The starting design was a helical minibinder of 81 residues, modelled with its third and fourth helices lying against a largely helical surface of a DUF222 domain-containing protein from Rhodococcus sp. 114MFTsu3.1.

Target sequence: MLMGDEGSGTAVDDSAVGDAAVGDAAVDSTGSVLPIEAAYLAQVVATLERQVEILSRMNMRGASTADQRAVLVRTEAVTRSLFGQSHTWLADLMDLRGLDDIWGSVPDALAVLLRISRRRAGQRIRLAETLGTRTAMTGERLAPELPATAAAAQEGVLDEEPQEVIRKFFRRLGSKSDVETRASAERQLAQLARELGPDEFAAAA

Starting binder sequence: SESIEEMVERFKRIARTDPPEAKKLAERIVEKAEKSSSLSEEQKSALQLLSLILESGFSEDEEDWRFVSEIIIRIFKRLLQ

Predicted complex (target, then binder):
Amino acid sequence: MLMGDEGSGTAVDDSAVGDAAVGDAAVDSTGSVLPIEAAYLAQVVATLERQVEILSRMNMRGASTADQRAVLVRTEAVTRSLFGQSHTWLADLMDLRGLDDIWGSVPDALAVLLRISRRRAGQRIRLAETLGTRTAMTGERLAPELPATAAAAQEGVLDEEPQEVIRKFFRRLGSKSDVETRASAERQLAQLARELGPDEFAAAA
Amino acid sequence: SESIEEMVERFKRIARTDPPEAKKLAERIVEKAEKSSSLSEEQKSALQLLSLILESGFSEDEEDWRFVSEIIIRIFKRLLQ
């Protein structure tokens, strides 16, 4: 019984299923969350999965090397953007206690759910607590603790390592500096970390 | 006397091989740059960030130091523009 034997059969061009309205639902940053039907959410995720599957079946050797580089760069940014967005998704799930009925502690539950090590789950939780959009007791949406870093991560221009280094920096710094000094430092660090993110070989020359 | 530019070049050479000495050198660069009377607002902000980094203890974690030293080098570039 071969589960991976899908072959390079007749690919489907079902990209029209996801309309442009999906992007518009995500632009509201005021803390106002648009209602989402469960079926629509599942459809959006399934559409993403279908596009990834289509890409996996393409023979990139049929494109120019310039196009191959472009695909590599753009898909890397999508991967990073999904990781950056996940900080809010995980923070919301934890705030709603949505992991409490799975297994053990929250890190144990996340590790089981995502099939990652417990150490890795702990790292994801700490990043989510720092970089995810927060929610006040009143239900009001609050900016992340490190908003410039969170924005860079969500844009897909920031690798995971810079996020962890910046998180540790501000944890070590504690409350030693006033609010404006901390905000200025974070904006500068996030900008510098963008420069250390994805580099193109041509830009290095 | 050694210029800030010369000190920065020396920092780049030792950043990976001698982190404690590189950190001391970075501290001396900050002290020398702070004595300048014509810093732009951007240069003042860069020096403030550099001071915070050097106080944080980043240099004690070898894995973090690789990334942190690259950040410091880029801050130096902003300082010298």

On the binder's third helix, Leu49 rested against target Ala185, Gln188 and Leu189, while Ile53 and Ser56 met target Phe169. The fourth helix laid Phe67, Ile71 and Ile75 on nonpolar target side chains, flanked by salt bridges to target Lys168, Arg172 and Glu195. All structures and binding effects described here were computed, and experiments might show otherwise.

The first candidate, A46K+L49A+L52N+G57D, was predicted to diminish binding greatly. No reliable pose emerged, and the starting design remained the parent sequence. Shortening binder Leu49 and making Leu52 polar may have removed too much nonpolar surface from the third helix, although the two new charges could also have contributed.

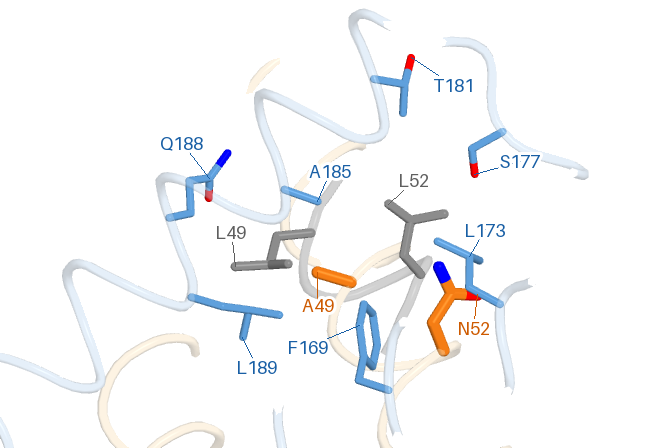
L49A and L52N, with old side chains in gray, new ones in orange, and target residues including Phe169, Ala185 and Leu189 in blue. Only one of the repeated predictions is pictured each time, with dashes for its possible hydrogen bonds; only those that persist from model to model count as bonds in the text.

Q48E+S69A+E70R was predicted to boost binding and became the parent sequence. Binder Glu70 had leaned on target Leu196; arginine kept that contact, reached Phe201 and hydrogen-bonded to the backbone of Gly197. Binder Ala69 and Ala15 also met Phe201, while residue 48 loosened against target Thr181. Engaging the target loop around Phe201 was the likely benefit.

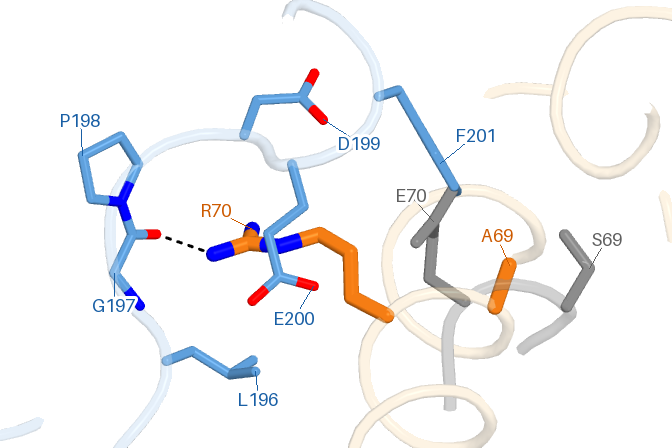
E70R and S69A beside the target loop from Leu196 to Phe201.

A further boost in binding was predicted for E48Q+S56A+R78T, which was carried forward. The restored binder Gln48 only grazed target Thr181, and Thr78 gave up the arginine's contact with target Leu192. Binder Ala56 lay against target Phe169 as serine had, and its methyl group may have suited the ring better than a hydroxyl. Binder Phe67 also gained target Ile166.

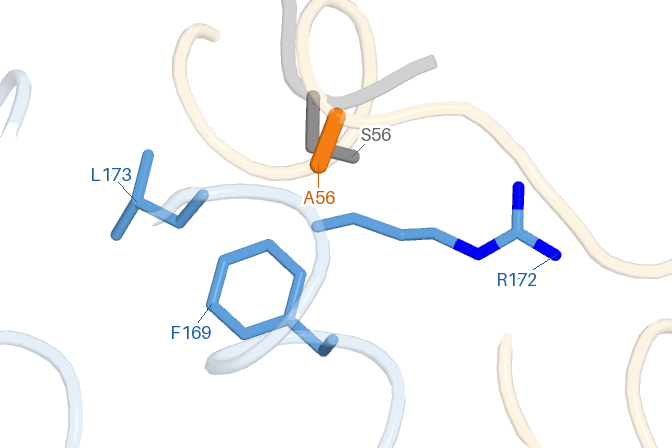
S56A with target Phe169, Arg172 and Leu173.

With S45A+L49M+L52N+I71K, predicted binding diminished sharply. The binder could not be placed with confidence. In the parent sequence, Ile71 sat against target Leu192 and Leu196, where a lysine would probably pay heavily for burying its charge. The changes to binder Leu49 and Leu52 offered other possible causes.

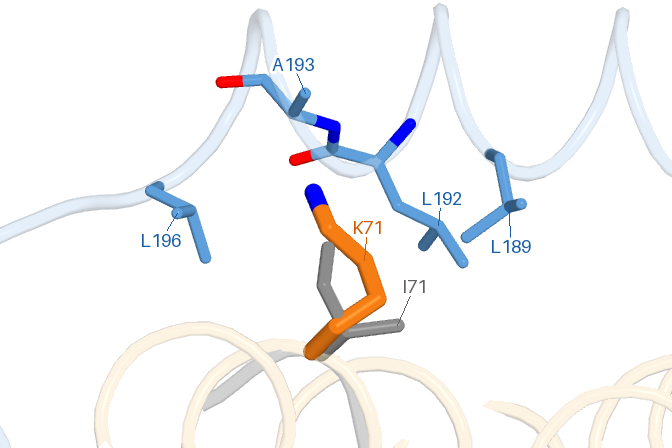
I71K laid onto the earlier design's pose, near target Leu189, Leu192 and Leu196.

S45G+A46L+I53N+D61A was also expected to diminish binding substantially. The pose shifted: binder Asn53 hydrogen-bonded to the backbone of target Phe169, and Leu46 settled against target Ala185 and Gln188. However, binder Ala56 left Phe169, residue 45 lost its backbone hydrogen bond to Gln188, and Arg66 lost its salt bridge to target Asp199. The new contacts apparently did not repay the rearrangement.

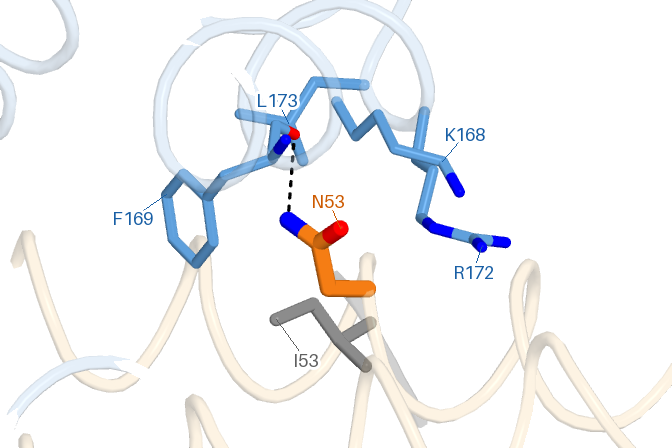
I53N near target Phe169 and Arg172, with the old binder laid onto the new pose.

The candidate S45G+L49V+R66H+A69S markedly diminished computed binding. Binder Val49 reached the same target residues as leucine, but Gly45 lost the hydrogen bond to target Gln188. Binder His66 lacked the arginine's salt bridge to target Asp199, and residues 16, 66 and 69 all parted from target Phe201. Release of that loop plausibly explained part of the decline.

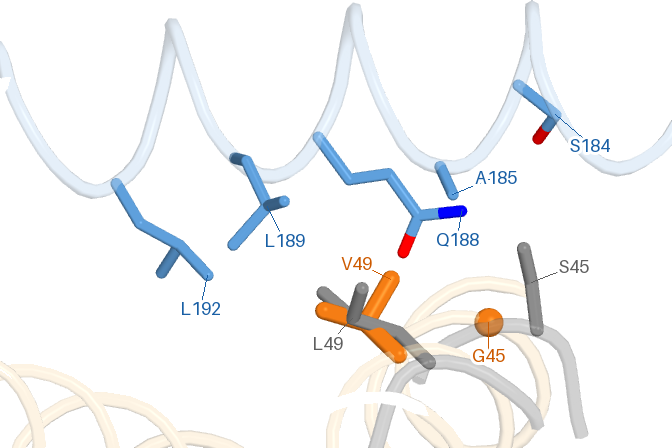
L49V and S45G opposite target Ala185, Gln188 and Leu189.

Q48E+I53L+E63W was predicted to diminish binding. Binder Leu53 still met target Phe169, Glu48 still brushed target Thr181, and Trp63 removed a negative charge near target Glu161. Any electrostatic relief may have been outweighed by lost packing, as binder Arg66 left target Phe201 and binder Phe67 left target Ile166.

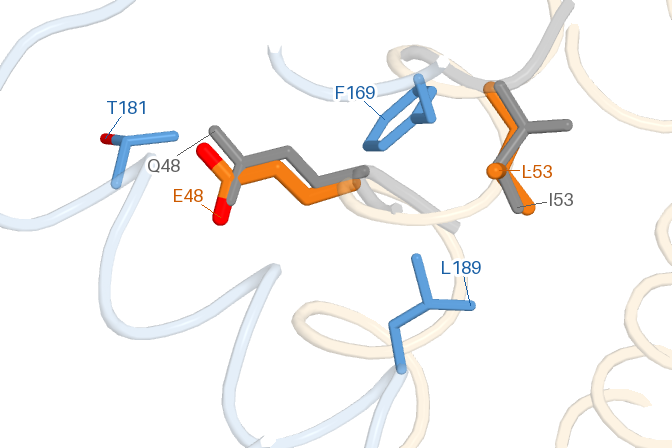
I53L and Q48E with target Phe169, Thr181 and Leu189.

For S45D+D64A+V68L+R74K, the prediction was a boost in binding, and this candidate became the parent sequence. Binder Leu68 pressed against target Val165, which valine had scarcely reached. Binder Ala64 gave up a salt bridge to target Lys168 but escaped the like charge of Glu161. Binder Lys74 kept the arginine's packing and its hydrogen bond to the backbone of target Glu195, though not the salt bridge, and Asp45 preserved the bond to target Gln188. Elsewhere, binder Leu52 closed onto target Phe169 and Leu173, and the Ala56 backbone bonded to target Arg172. Closer packing and less repulsion seemed to outweigh the lost ion pairs.

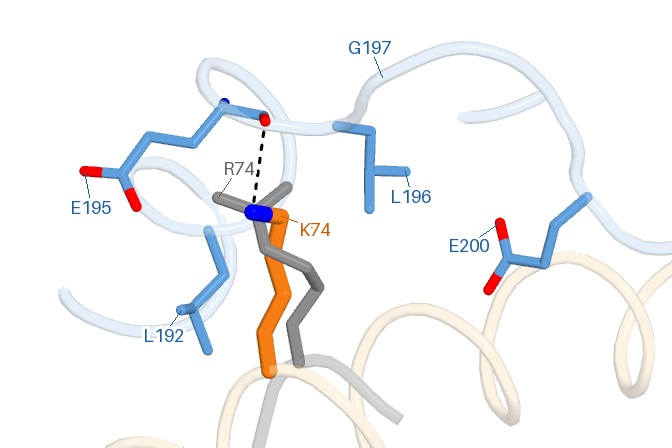
R74K alongside target Leu192, Glu195 and Leu196.

D45Y+L49F+D61F greatly diminished modelled binding. Binder Phe49 extended to target Leu189 and Leu192, but Tyr45 lost the hydrogen bond to target Gln188, and Phe61 traded a salt bridge with target Lys168 for packing against Arg172. Binder Leu52 also left target Phe169, suggesting that the added bulk disturbed the seating of the third helix.

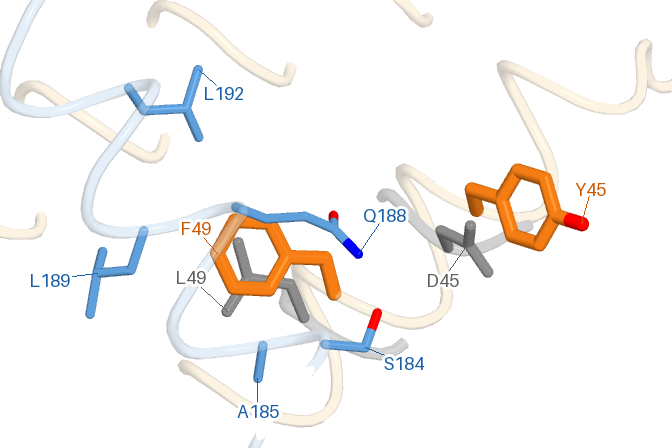
L49F and D45Y near target Ala185, Gln188, Leu189 and Leu192.

Binding was predicted to diminish with P20H+D61E+I73V. Binder residue 20 stayed away from the target, and Val73 still touched target Phe201. The longer Glu61 failed to keep the salt bridge to target Lys168, while binder Leu52 lost target Phe169 and Leu173. Either loss could have mattered.

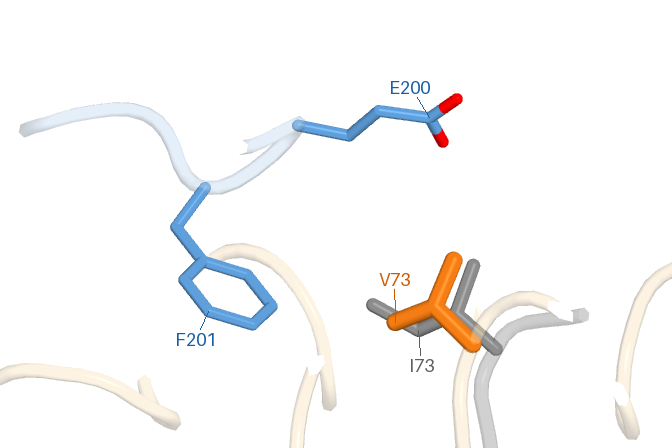
I73V beside target Glu200 and Phe201.

L25V+E34K+D61E likewise diminished predicted binding. This time binder Glu61 retained the bridge to target Lys168, so its loss could not explain both D61E candidates. Binder residues 25 and 34 had no lasting target contact before or after. Binder Leu52, Gly57 and Phe58 shed contacts, but the interface did not reveal which change was responsible.

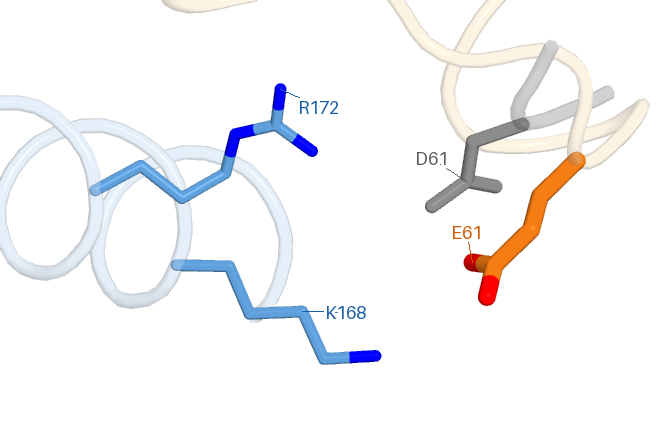
D61E with target Lys168 and Arg172.

R16V+D45T+L49S+R66W was expected to diminish binding severely, and it yielded no dependable pose. In the parent sequence, Arg16 held target Phe201 through packing and a hydrogen bond to its backbone, while Leu49 covered target Ala185 and Gln188. A valine side chain cannot donate that bond, and serine offers little nonpolar surface, so two separate attachments may have weakened together.

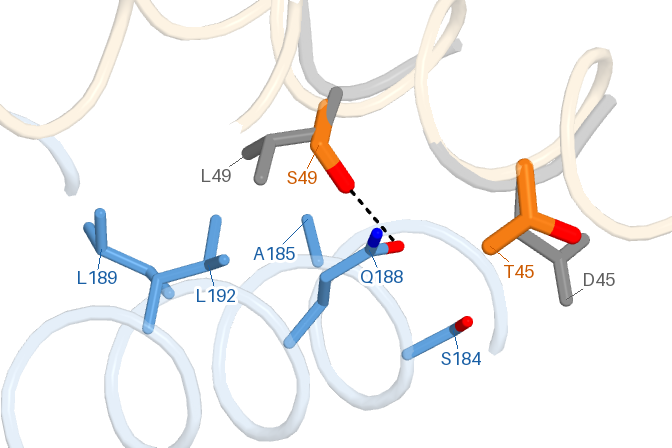
L49S and D45T with target Ala185, Gln188 and Leu189.

The changes L49I+A64L+R70K strongly diminished computed binding. Binder Ile49 and Leu64 kept their predecessors' partners. Binder Lys70 formed a salt bridge with target Asp199 but lost Leu196 and the Gly197 backbone. On the third helix, Asp45 lost its bond to target Gln188 and Leu52 left target Phe169, perhaps because isoleucine, which branches close to the backbone, seated the helix differently.

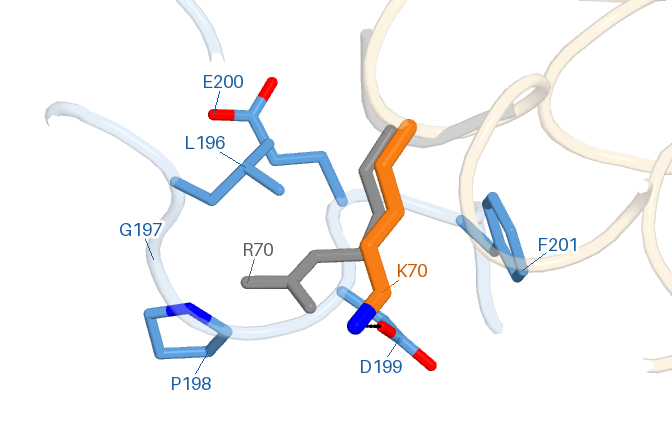
R70K beside target Leu196, Gly197, Asp199 and Phe201.

L52M+L68M+R70K left predicted binding essentially unchanged, and the parent sequence was retained. The flexible methionines reached further, binder Met52 adding target Thr181 and Ala185, and Met68 adding target Phe169. Binder Lys70 again lacked the hydrogen bond to target Gly197. The extra packing may have offset that loss, or the lysine may have cost little.

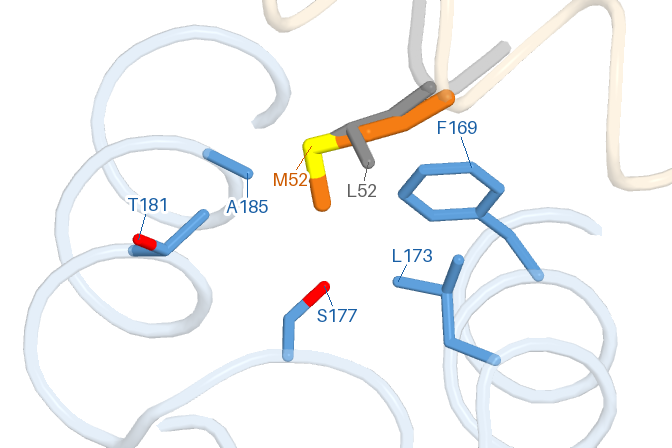
L52M among target Phe169, Leu173, Thr181 and Ala185.

E63T+R66L+R70G was predicted to diminish binding. Binder Thr63 gained packing against target Glu161, but Leu66 made no lasting contact, and Gly70 had no side chain to span target Leu196 to Phe201. Binder Ala15 and Arg16 also lost their packing against Phe201, suggesting that Arg70 had helped position the loop for its other partners.

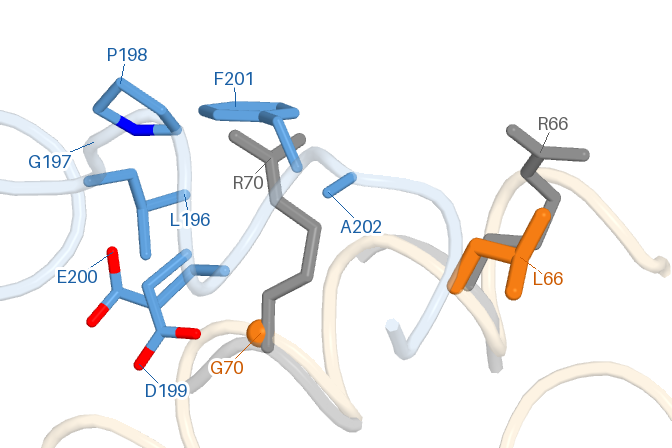
R70G and R66L along the target loop from Leu196 to Ala202.

Modelled binding diminished steeply with R16F+L52Y+A56F+K74A. Binder Tyr52 and Phe56 spread over more of the surface around target Phe169 and Leu173. Yet binder Phe16 lost target Phe201, and Ala74 gave up the lysine's packing and its bond to the backbone of target Glu195. Wider aromatic coverage apparently could not replace those attachments, and may itself have caused crowding.

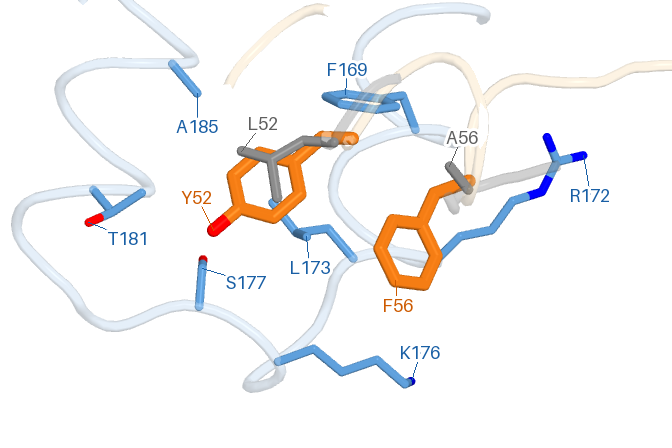
L52Y and A56F near target Phe169, Arg172, Leu173 and Lys176.

A15G+L49A+G57D+R70H was expected to diminish binding. Binder Asp57 kept the backbone bond to target Arg172, but Ala49 retained only target Ala185. Binder His70 held only target Phe201, which Gly15 now scarcely reached. Thinner contact at both the target helix and the loop was a reasonable explanation.

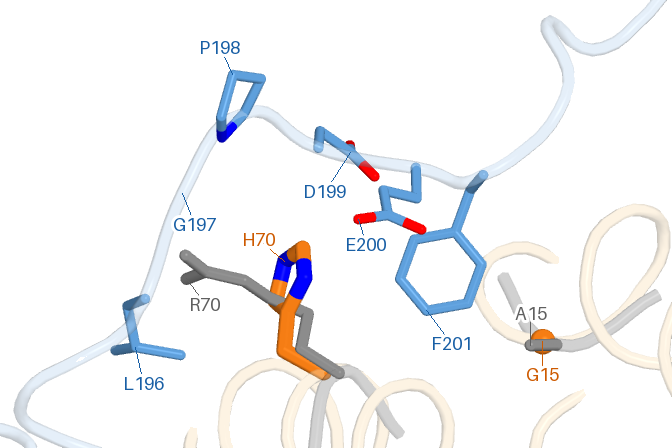
R70H and A15G with target Leu196, Gly197, Asp199 and Phe201.

The best design overall was therefore the parent sequence established by S45D+D64A+V68L+R74K. It differed from the start by S45D+S56A+D64A+V68L+S69A+E70R+R74K+R78T, which together were predicted to boost binding greatly and gave a confidently modelled interface.

Final binder sequence: SESIEEMVERFKRIARTDPPEAKKLAERIVEKAEKSSSLSEEQKDALQLLSLILEAGFSEDEEAWRFLARIIIKIFKTLLQ

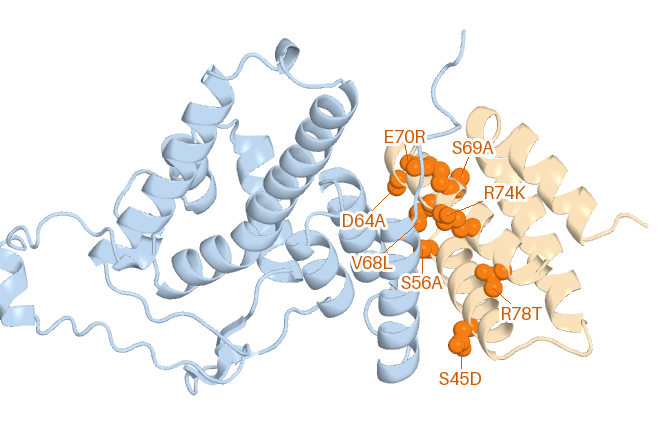
The whole final complex, with the target in pale blue, the binder in pale orange and side chains that differ from the start as orange spheres.

The predictions favored a binder with closely fitted nonpolar side chains at its centre. On the third helix, Leu49 covered target Ala185 and Gln188, while Leu52, Ile53 and a small Ala56 joined the loop residue Phe58 around target Phe169. On the fourth, Ala64, Phe67 and Leu68 met target Val165, and Ile71 and Ile75 lay against the target's leucine patch around Leu192.

At the edge, they favored long, positively charged side chains able both to pack and to hydrogen-bond to the target backbone: binder Arg16 to Phe201, Arg70 to Gly197 and Lys74 to Glu195. Alanines at binder positions 15 and 69 helped enclose target Phe201, and binder Asp61 paired with target Lys168.

The predictions disfavored candidates that put polar residues at binder positions 52, 53 or 71, crowded the third helix with aromatic rings, or released the target's Phe201 loop. Every candidate that replaced binder Leu49 also diminished predicted binding. Because the changes always came in groups, these preferences remained inferences, but together they pointed to preserving the leucine and the fit around it while holding the target loop by both its backbone and its aromatic ring.